# Designing a minibinder against a fungal-type protein kinase domain

An isoleucine in a target loop, flanked by a glutamate and a proline, gives this site a greasy foothold among many charged residues. The target is a fungal-type protein kinase domain-containing protein from Physalacriaceae, and the binder is a helical protein of 67 residues.

Target sequence: MISRQKNDVYAALTKNEIPGTYHWILYFVLTPKSGWKMHATNDGDARTWRYERKTWNGPDSLLTVTFTKIGHVDNDFDVEMLEEYVKDIPMSLPEVDIEKERRFTCRVWFKEAIRCLHHAELFVNCPDVDALEREGSSRGLQRWSSDSLGA

Starting binder: MPDENYPPKEAVRRVLEKIIEKHPDLKDFSKPENLEKLMELFYKRFDPKGDNGDGADLILEVIDEMQ

Every structure and binding change here comes from a computational prediction, and none is measured. Each step alters the template, meaning the best design so far.

## Step 1: N52E/G53I/D64E

Against the template, N52E/G53I/D64E loses heavily on predicted affinity. In the template, binder Asn52 and Gly53 hydrogen-bond to the backbone of target Gly20 and Tyr22, while binder Asp64 forms a salt bridge with target Arg47. The variant cannot be placed reliably. A branched isoleucine may not suit a loop built around glycine, but any of the substitutions could be responsible.

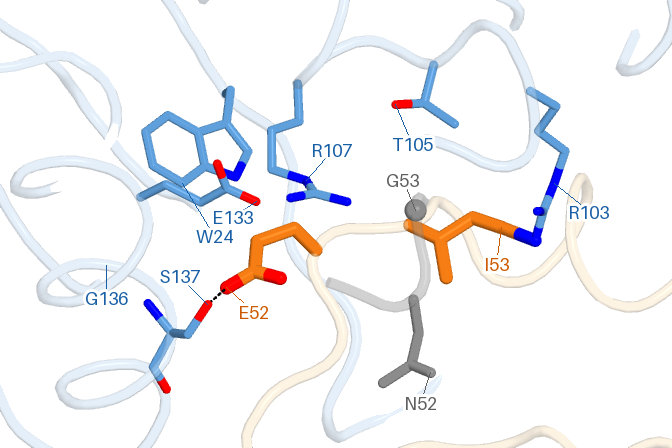
G53I and N52E near target Arg103, Arg107 and Glu133, with old side chains gray, new ones orange and target residues blue. Throughout, dashed lines are the polar contacts of just the one model drawn; some don't hold up in repeat predictions, and the text doesn't count them.

## Step 2: K18G/F46Y

For the binder carrying K18G/F46Y, predicted association is strongly disfavored relative to the template. Glycine removes binder Lys18's salt bridge to target Glu17 and may loosen the first helix. Tyrosine adds a hydroxyl to binder Phe46, which rests against target Gly20. With no dependable pose, neither can be singled out.

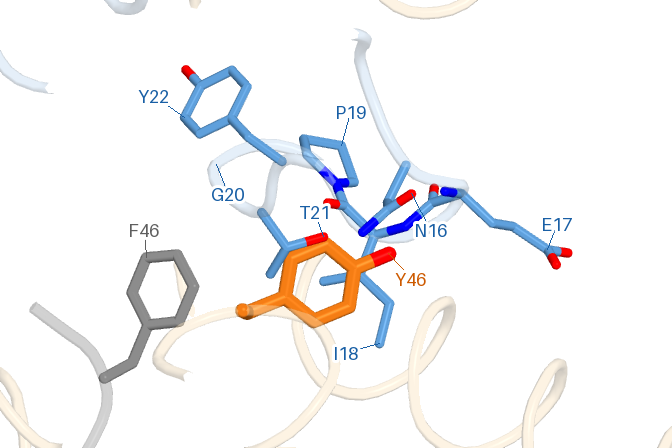
F46Y laid onto the template's pose, beside target Ile18, Pro19 and Gly20.

## Step 3: H23D/L26W/G53L

With H23D/L26W/G53L, modelled binding gets much worse, and the binder's position becomes uncertain. Binder His23 hydrogen-bonds to target Asp45, which an aspartate would probably repel. The other substitutions add bulk to binder Leu26, which grazes target Arg47, and to the binder's loop at Gly53.

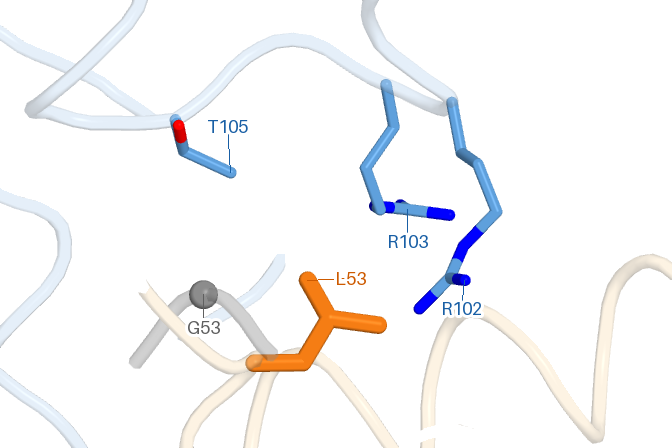
G53L with target Arg102, Arg103 and Thr105.

## Step 4: H23N/D54E/D57E

The H23N/D54E/D57E variant falls far behind the template on predicted affinity. Besides replacing His23, it lengthens binder Asp54, which hydrogen-bonds to target Asn42, and binder Asp57, which lies against target Arg103. Both keep their charge, so reach may be the problem, though no reliable complex emerges to confirm this.

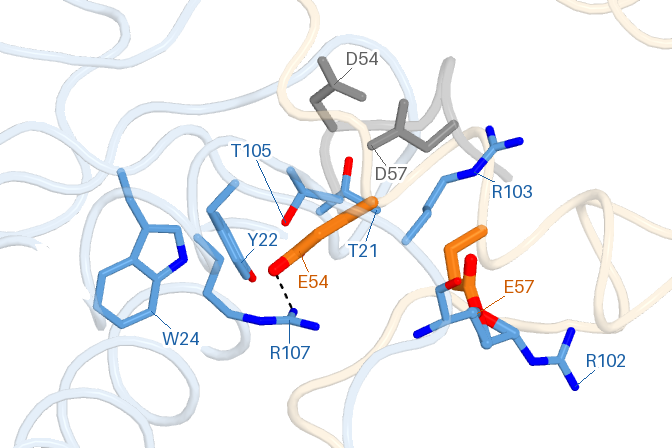
D54E and D57E near target Tyr22, Arg103 and Thr105.

## Step 5: P7F/D54L

For P7F/D54L, computed association is far less favorable than the template's, and no clear pose forms. Binder Pro7 sits against target Ile18 and Pro19, and phenylalanine would make that spot bulkier and its backbone freer. Leucine cannot reproduce binder Asp54's side-chain hydrogen bonding. Either could explain the loss.

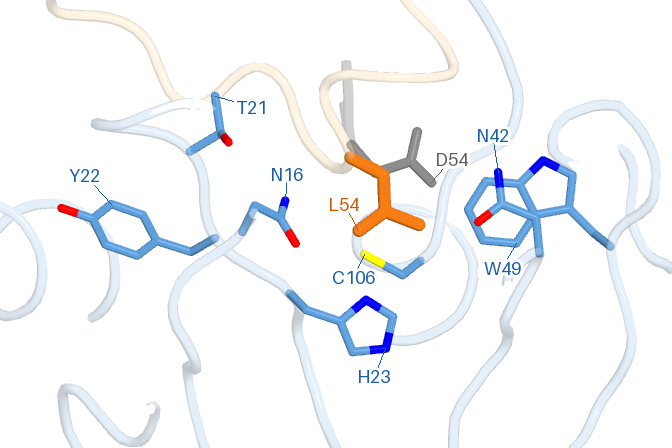
D54L among target Asn16, Tyr22, Asn42 and Trp49.

## Step 6: R45D

When it comes to R45D, predicted binding gets much worse. Binder Arg45 lies near target Arg102, so reversing its charge looks helpful on paper, yet the variant has no trustworthy pose. The contacts do not explain this. Perhaps the arginine supports the binder's own fold.

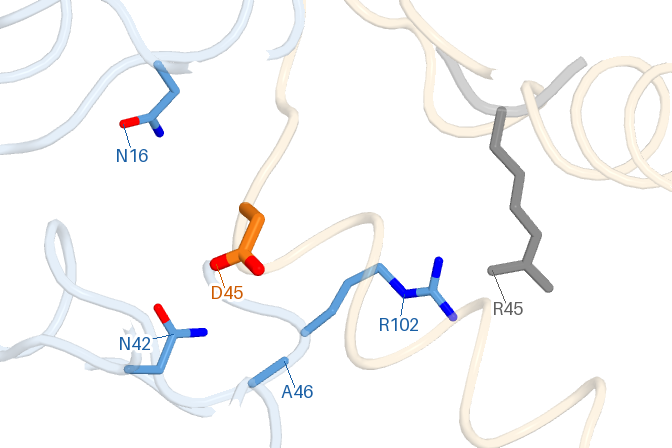
R45D laid onto the template's pose, with target Asn42, Ala46 and Arg102.

## Step 7: I59L/E61D

Against the template, I59L/E61D wins on predicted affinity. Binder Asp61 keeps the glutamate's salt bridges to target Arg102 and Arg103, but leans on Arg102 instead of Arg103. Binder Leu59 gives up the isoleucine's faint contact with target Ile18. Elsewhere, binder Val12 reaches target Ile18, and binder Asp64 pairs with target Arg103.

The shorter acid may seat the third helix better against the arginines, although its effect is not isolated. Both substitutions enter the template.

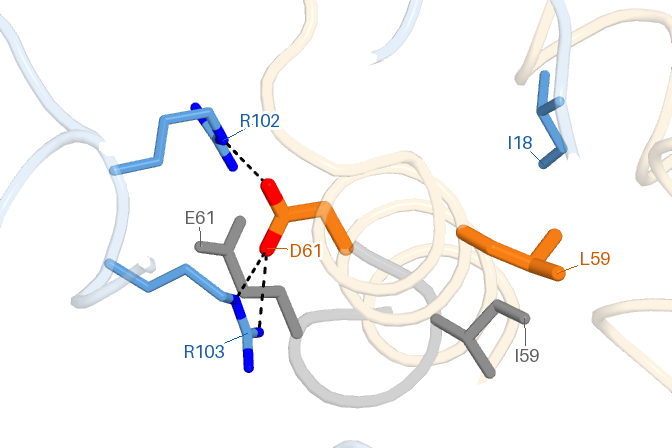
E61D and I59L with target Arg102, Arg103 and Ile18.

## Step 8: D57S

For the binder carrying D57S, predicted association is favored over the template. Binder Asp57 touches target Arg103 and Thr105, whereas serine touches only Arg103, and binder Asp61 loses its salt bridge to target Arg102. Fewer contacts do not explain a gain, but a small neutral side chain may be easier to accommodate here. Ser57 is carried forward.

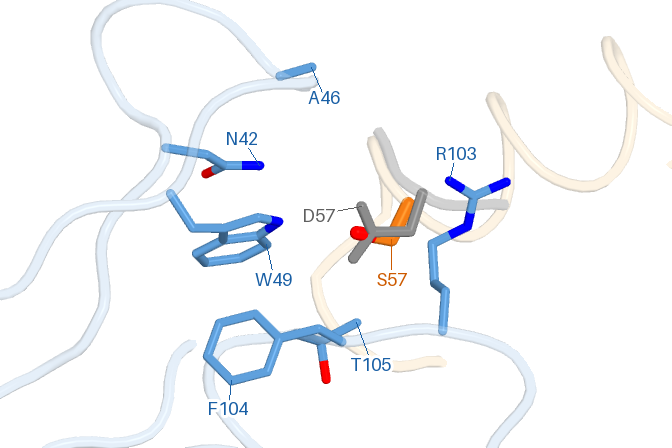
D57S near target Arg103, Phe104 and Thr105.

## Step 9: V15M

With V15M, modelled binding gets worse. Methionine meets target Glu17 and Ile18 just as binder Val15 does, but binder Val12 loses contact with target Ile18. The longer side chain may hold the first helix away from the target, so the template keeps valine.

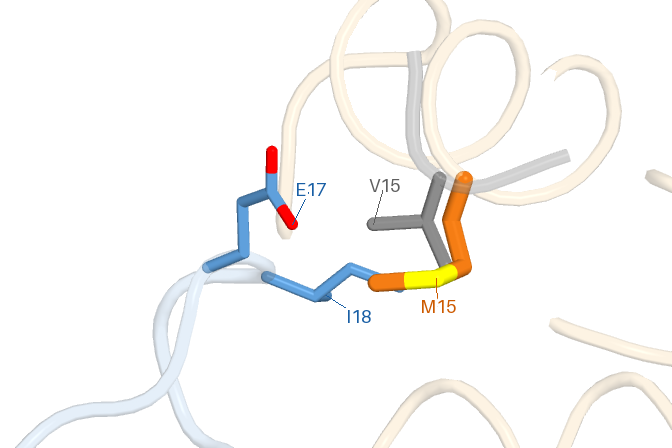
V15M beside target Glu17 and Ile18.

## Step 10: K18E/I19E/D64E

The K18E/I19E/D64E variant loses to the template by a wide margin on predicted affinity and cannot be positioned with confidence. Binder Lys18's attraction to target Glu17 would become repulsion, and a charge replaces binder Ile19 against target Ala46. Binder Asp64, now paired with target Arg103, also grows longer. The first two look the more disruptive, but none is tested alone.

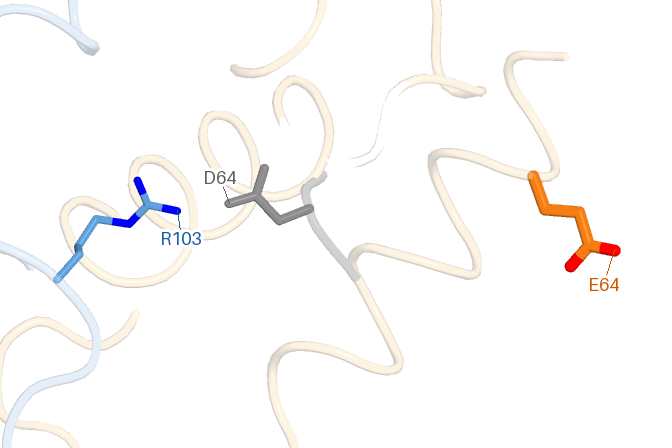
D64E laid onto the template's pose, next to target Arg103.

## Step 11: K22Q/F46Q

For K22Q/F46Q, computed association is heavily disfavored relative to the template. Binder Gln22 rests on target Asp45, which the lysine only brushes. Binder Gln46 merely skims target Pro19, abandoning the phenylalanine's contact with target Gly20. Binder His23 also stops nestling against target Asp45, and binder Asp54 loses a backbone hydrogen bond with target Asn16. A flat ring plausibly covers a glycine better than a flexible amide does, though K22Q may contribute.

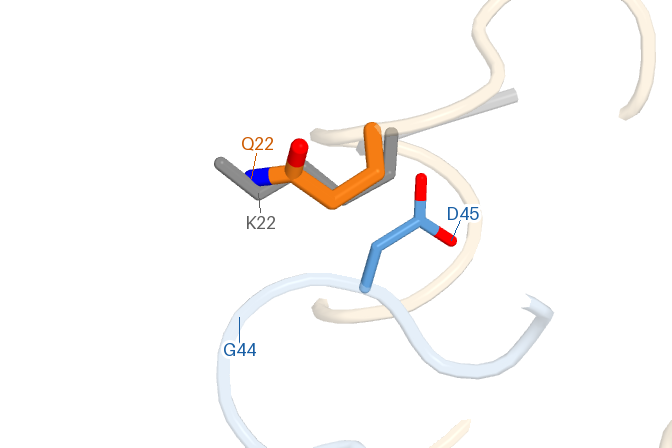
K22Q beside target Gly44 and Asp45.

## Step 12: D51N/G55D/L59I

When it comes to D51N/G55D/L59I, predicted binding gets better. Binder Asp51 pairs with target Arg107 but also sits near the acidic target residues Asp130 and Glu133. Neutral Asn51 gives up both the salt bridge and the repulsion, settling against target Asp130 and Arg134.

Binder Gly55 only grazes the target, whereas Asp55 fits against target Asn16, Ile18 and Thr21. It hydrogen-bonds to the backbone of target Glu17 and Ile18, and makes a backbone hydrogen bond with target Asn16. Binder position 59 reverts to isoleucine, lightly touching target Ile18.

Elsewhere, binder Asn5 reaches target Leu141, and binder Asp25 and Leu26 engage target Arg47. Binder Asp54 loses its hydrogen bonds with target Asn16 and Asn42, and binder His23 loses packing with target Asp45. Relieved repulsion and new hydrogen bonds could both help. All three substitutions enter the template.

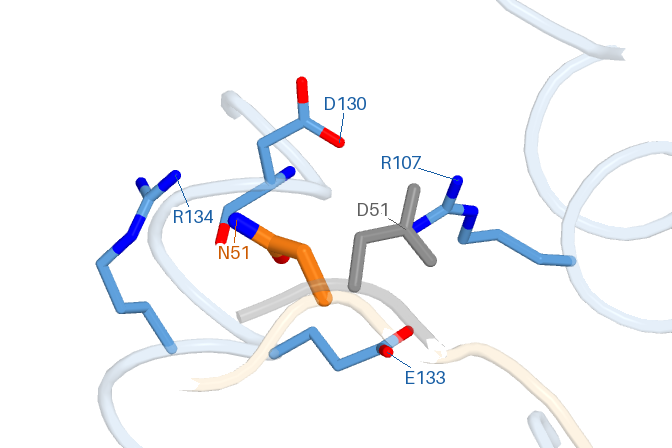
D51N among target Arg107, Asp130, Glu133 and Arg134.

## Step 13: N51F

Against the template, N51F loses badly on predicted affinity, leaving no credible pose. Binder Asn51 lies against target Asp130 and Arg134, a charged surface that probably suits a small amide better than a large nonpolar ring.

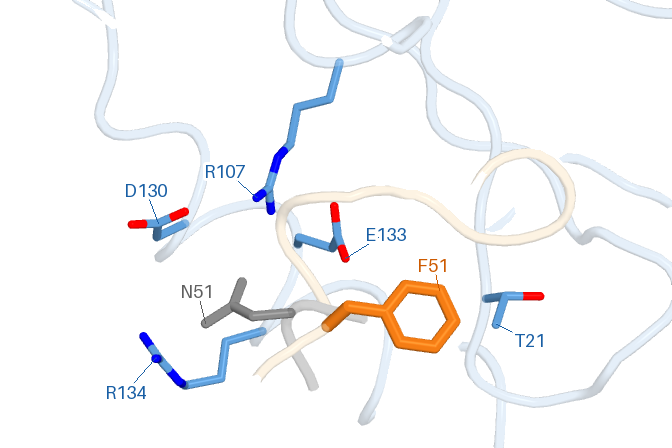
N51F laid onto the template's pose, near target Asp130, Glu133 and Arg134.

## Step 14: D54S/L60K

For the binder carrying D54S/L60K, predicted association is much weaker than the template's, and the pose is unresolved. Binder Asp54 now touches target Cys106 and shares a backbone hydrogen bond with target Tyr22, and serine may fill that space less well. Binder Leu60 lies against target Ala46 and Arg47, near Arg103, where lysine would likely be repelled.

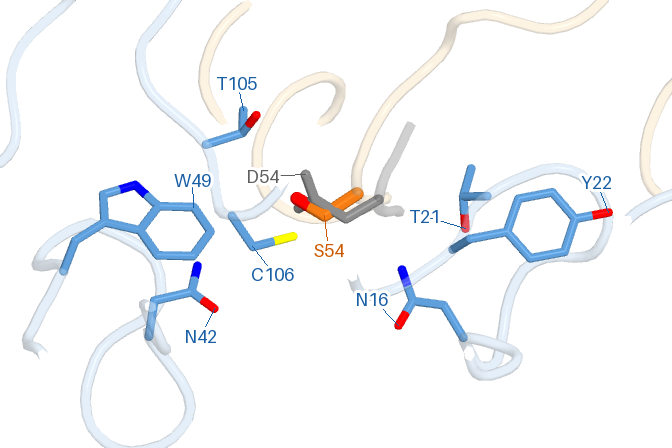
D54S near target Tyr22, Asn42 and Cys106.

## Step 15: H23N

With H23N alone, modelled binding stays about where it was. Asparagine preserves binder His23's hydrogen bond to target Asp45 and its contact with target Arg47, adding a hydrogen bond to the latter. Other contacts appear, including binder Ala11 with target Ile18, without a clear benefit. The template keeps histidine. This tie suggests that the lengthened acids caused the loss in step 4, although the template has since changed.

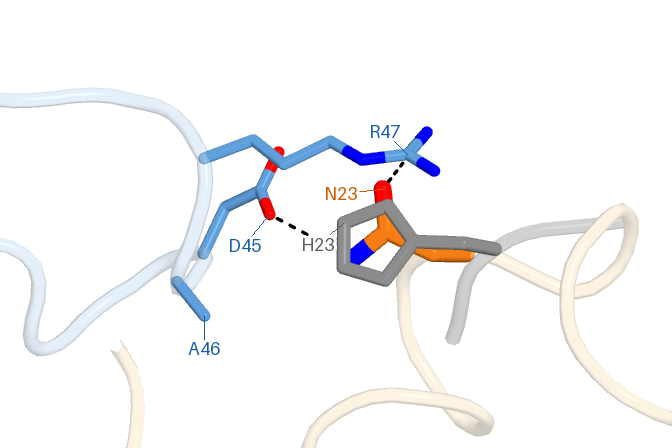
H23N with target Asp45, Ala46 and Arg47.

## Step 16: R14H

Against the template, R14H roughly ties on predicted affinity. Binder Arg14's salt bridge to target Glu17 becomes a histidine hydrogen bond, and binder Asn5 leaves target Leu141. A polar partner may be enough here, perhaps because binder Lys18 also serves that glutamate. Arginine stays.

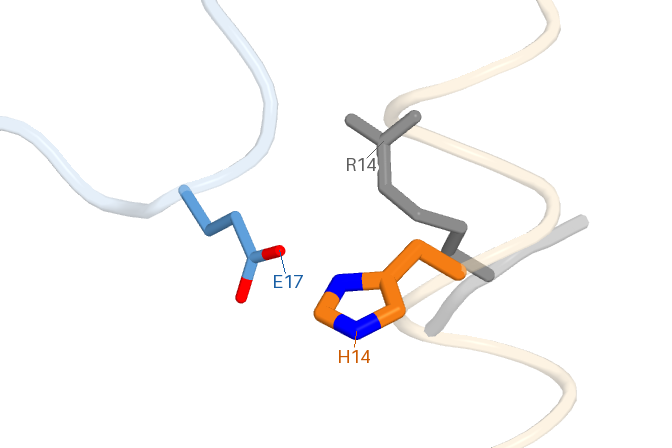
R14H beside target Glu17.

## The final design

The best design comes from step 12 and differs from the start by D51N/G55D/D57S/E61D. Its predicted binding is far better, and its interface is modelled with confidence.

Final binder: MPDENYPPKEAVRRVLEKIIEKHPDLKDFSKPENLEKLMELFYKRFDPKGNNGDDASLILDVIDEMQ

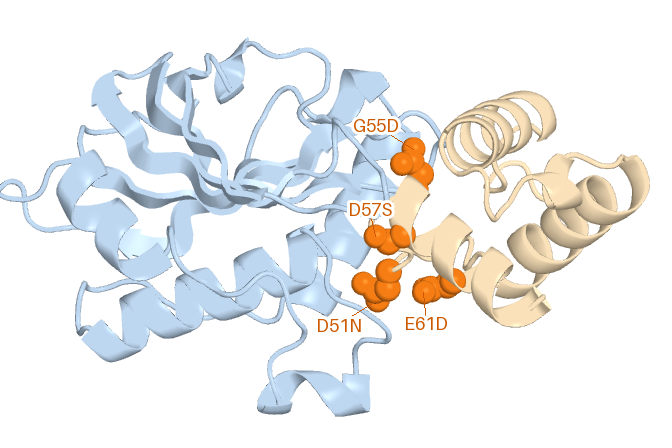
The whole final complex, with the target pale blue, the binder pale orange and side chains that differ from the start as orange spheres.

## What this target wants from a binder

The predictions favor nonpolar cover for target Ile18, Pro19 and Gly20, supplied by binder Pro7, Pro8, Val12, Val15, Phe42 and Phe46. Binder Ile19 and Leu60 do the same for target Ala46. Valine does better than methionine at binder position 15.

The favored loop is compact and polar. Binder Asn51 faces the target's charged helix, Asn52, Gly53 and Asp54 hydrogen-bond to the target's backbone, and Asp55 begins the next helix against the target's Ile18 loop. Along that binder helix, the best design has a small serine at 57 and aspartates at 61 and 64 facing the target's Arg102 and Arg103 patch.

Target Glu17 is met by binder Lys18 and by arginine or histidine at 14. Target Asp45 accepts histidine or asparagine at binder position 23.

In the binder, the predictions argue directly against phenylalanine at 51 and aspartate at 45. They also caution against enlarging Gly53, lengthening Asp64 or replacing Lys18, Phe46 or Asp54, though those changes appear only alongside other substitutions.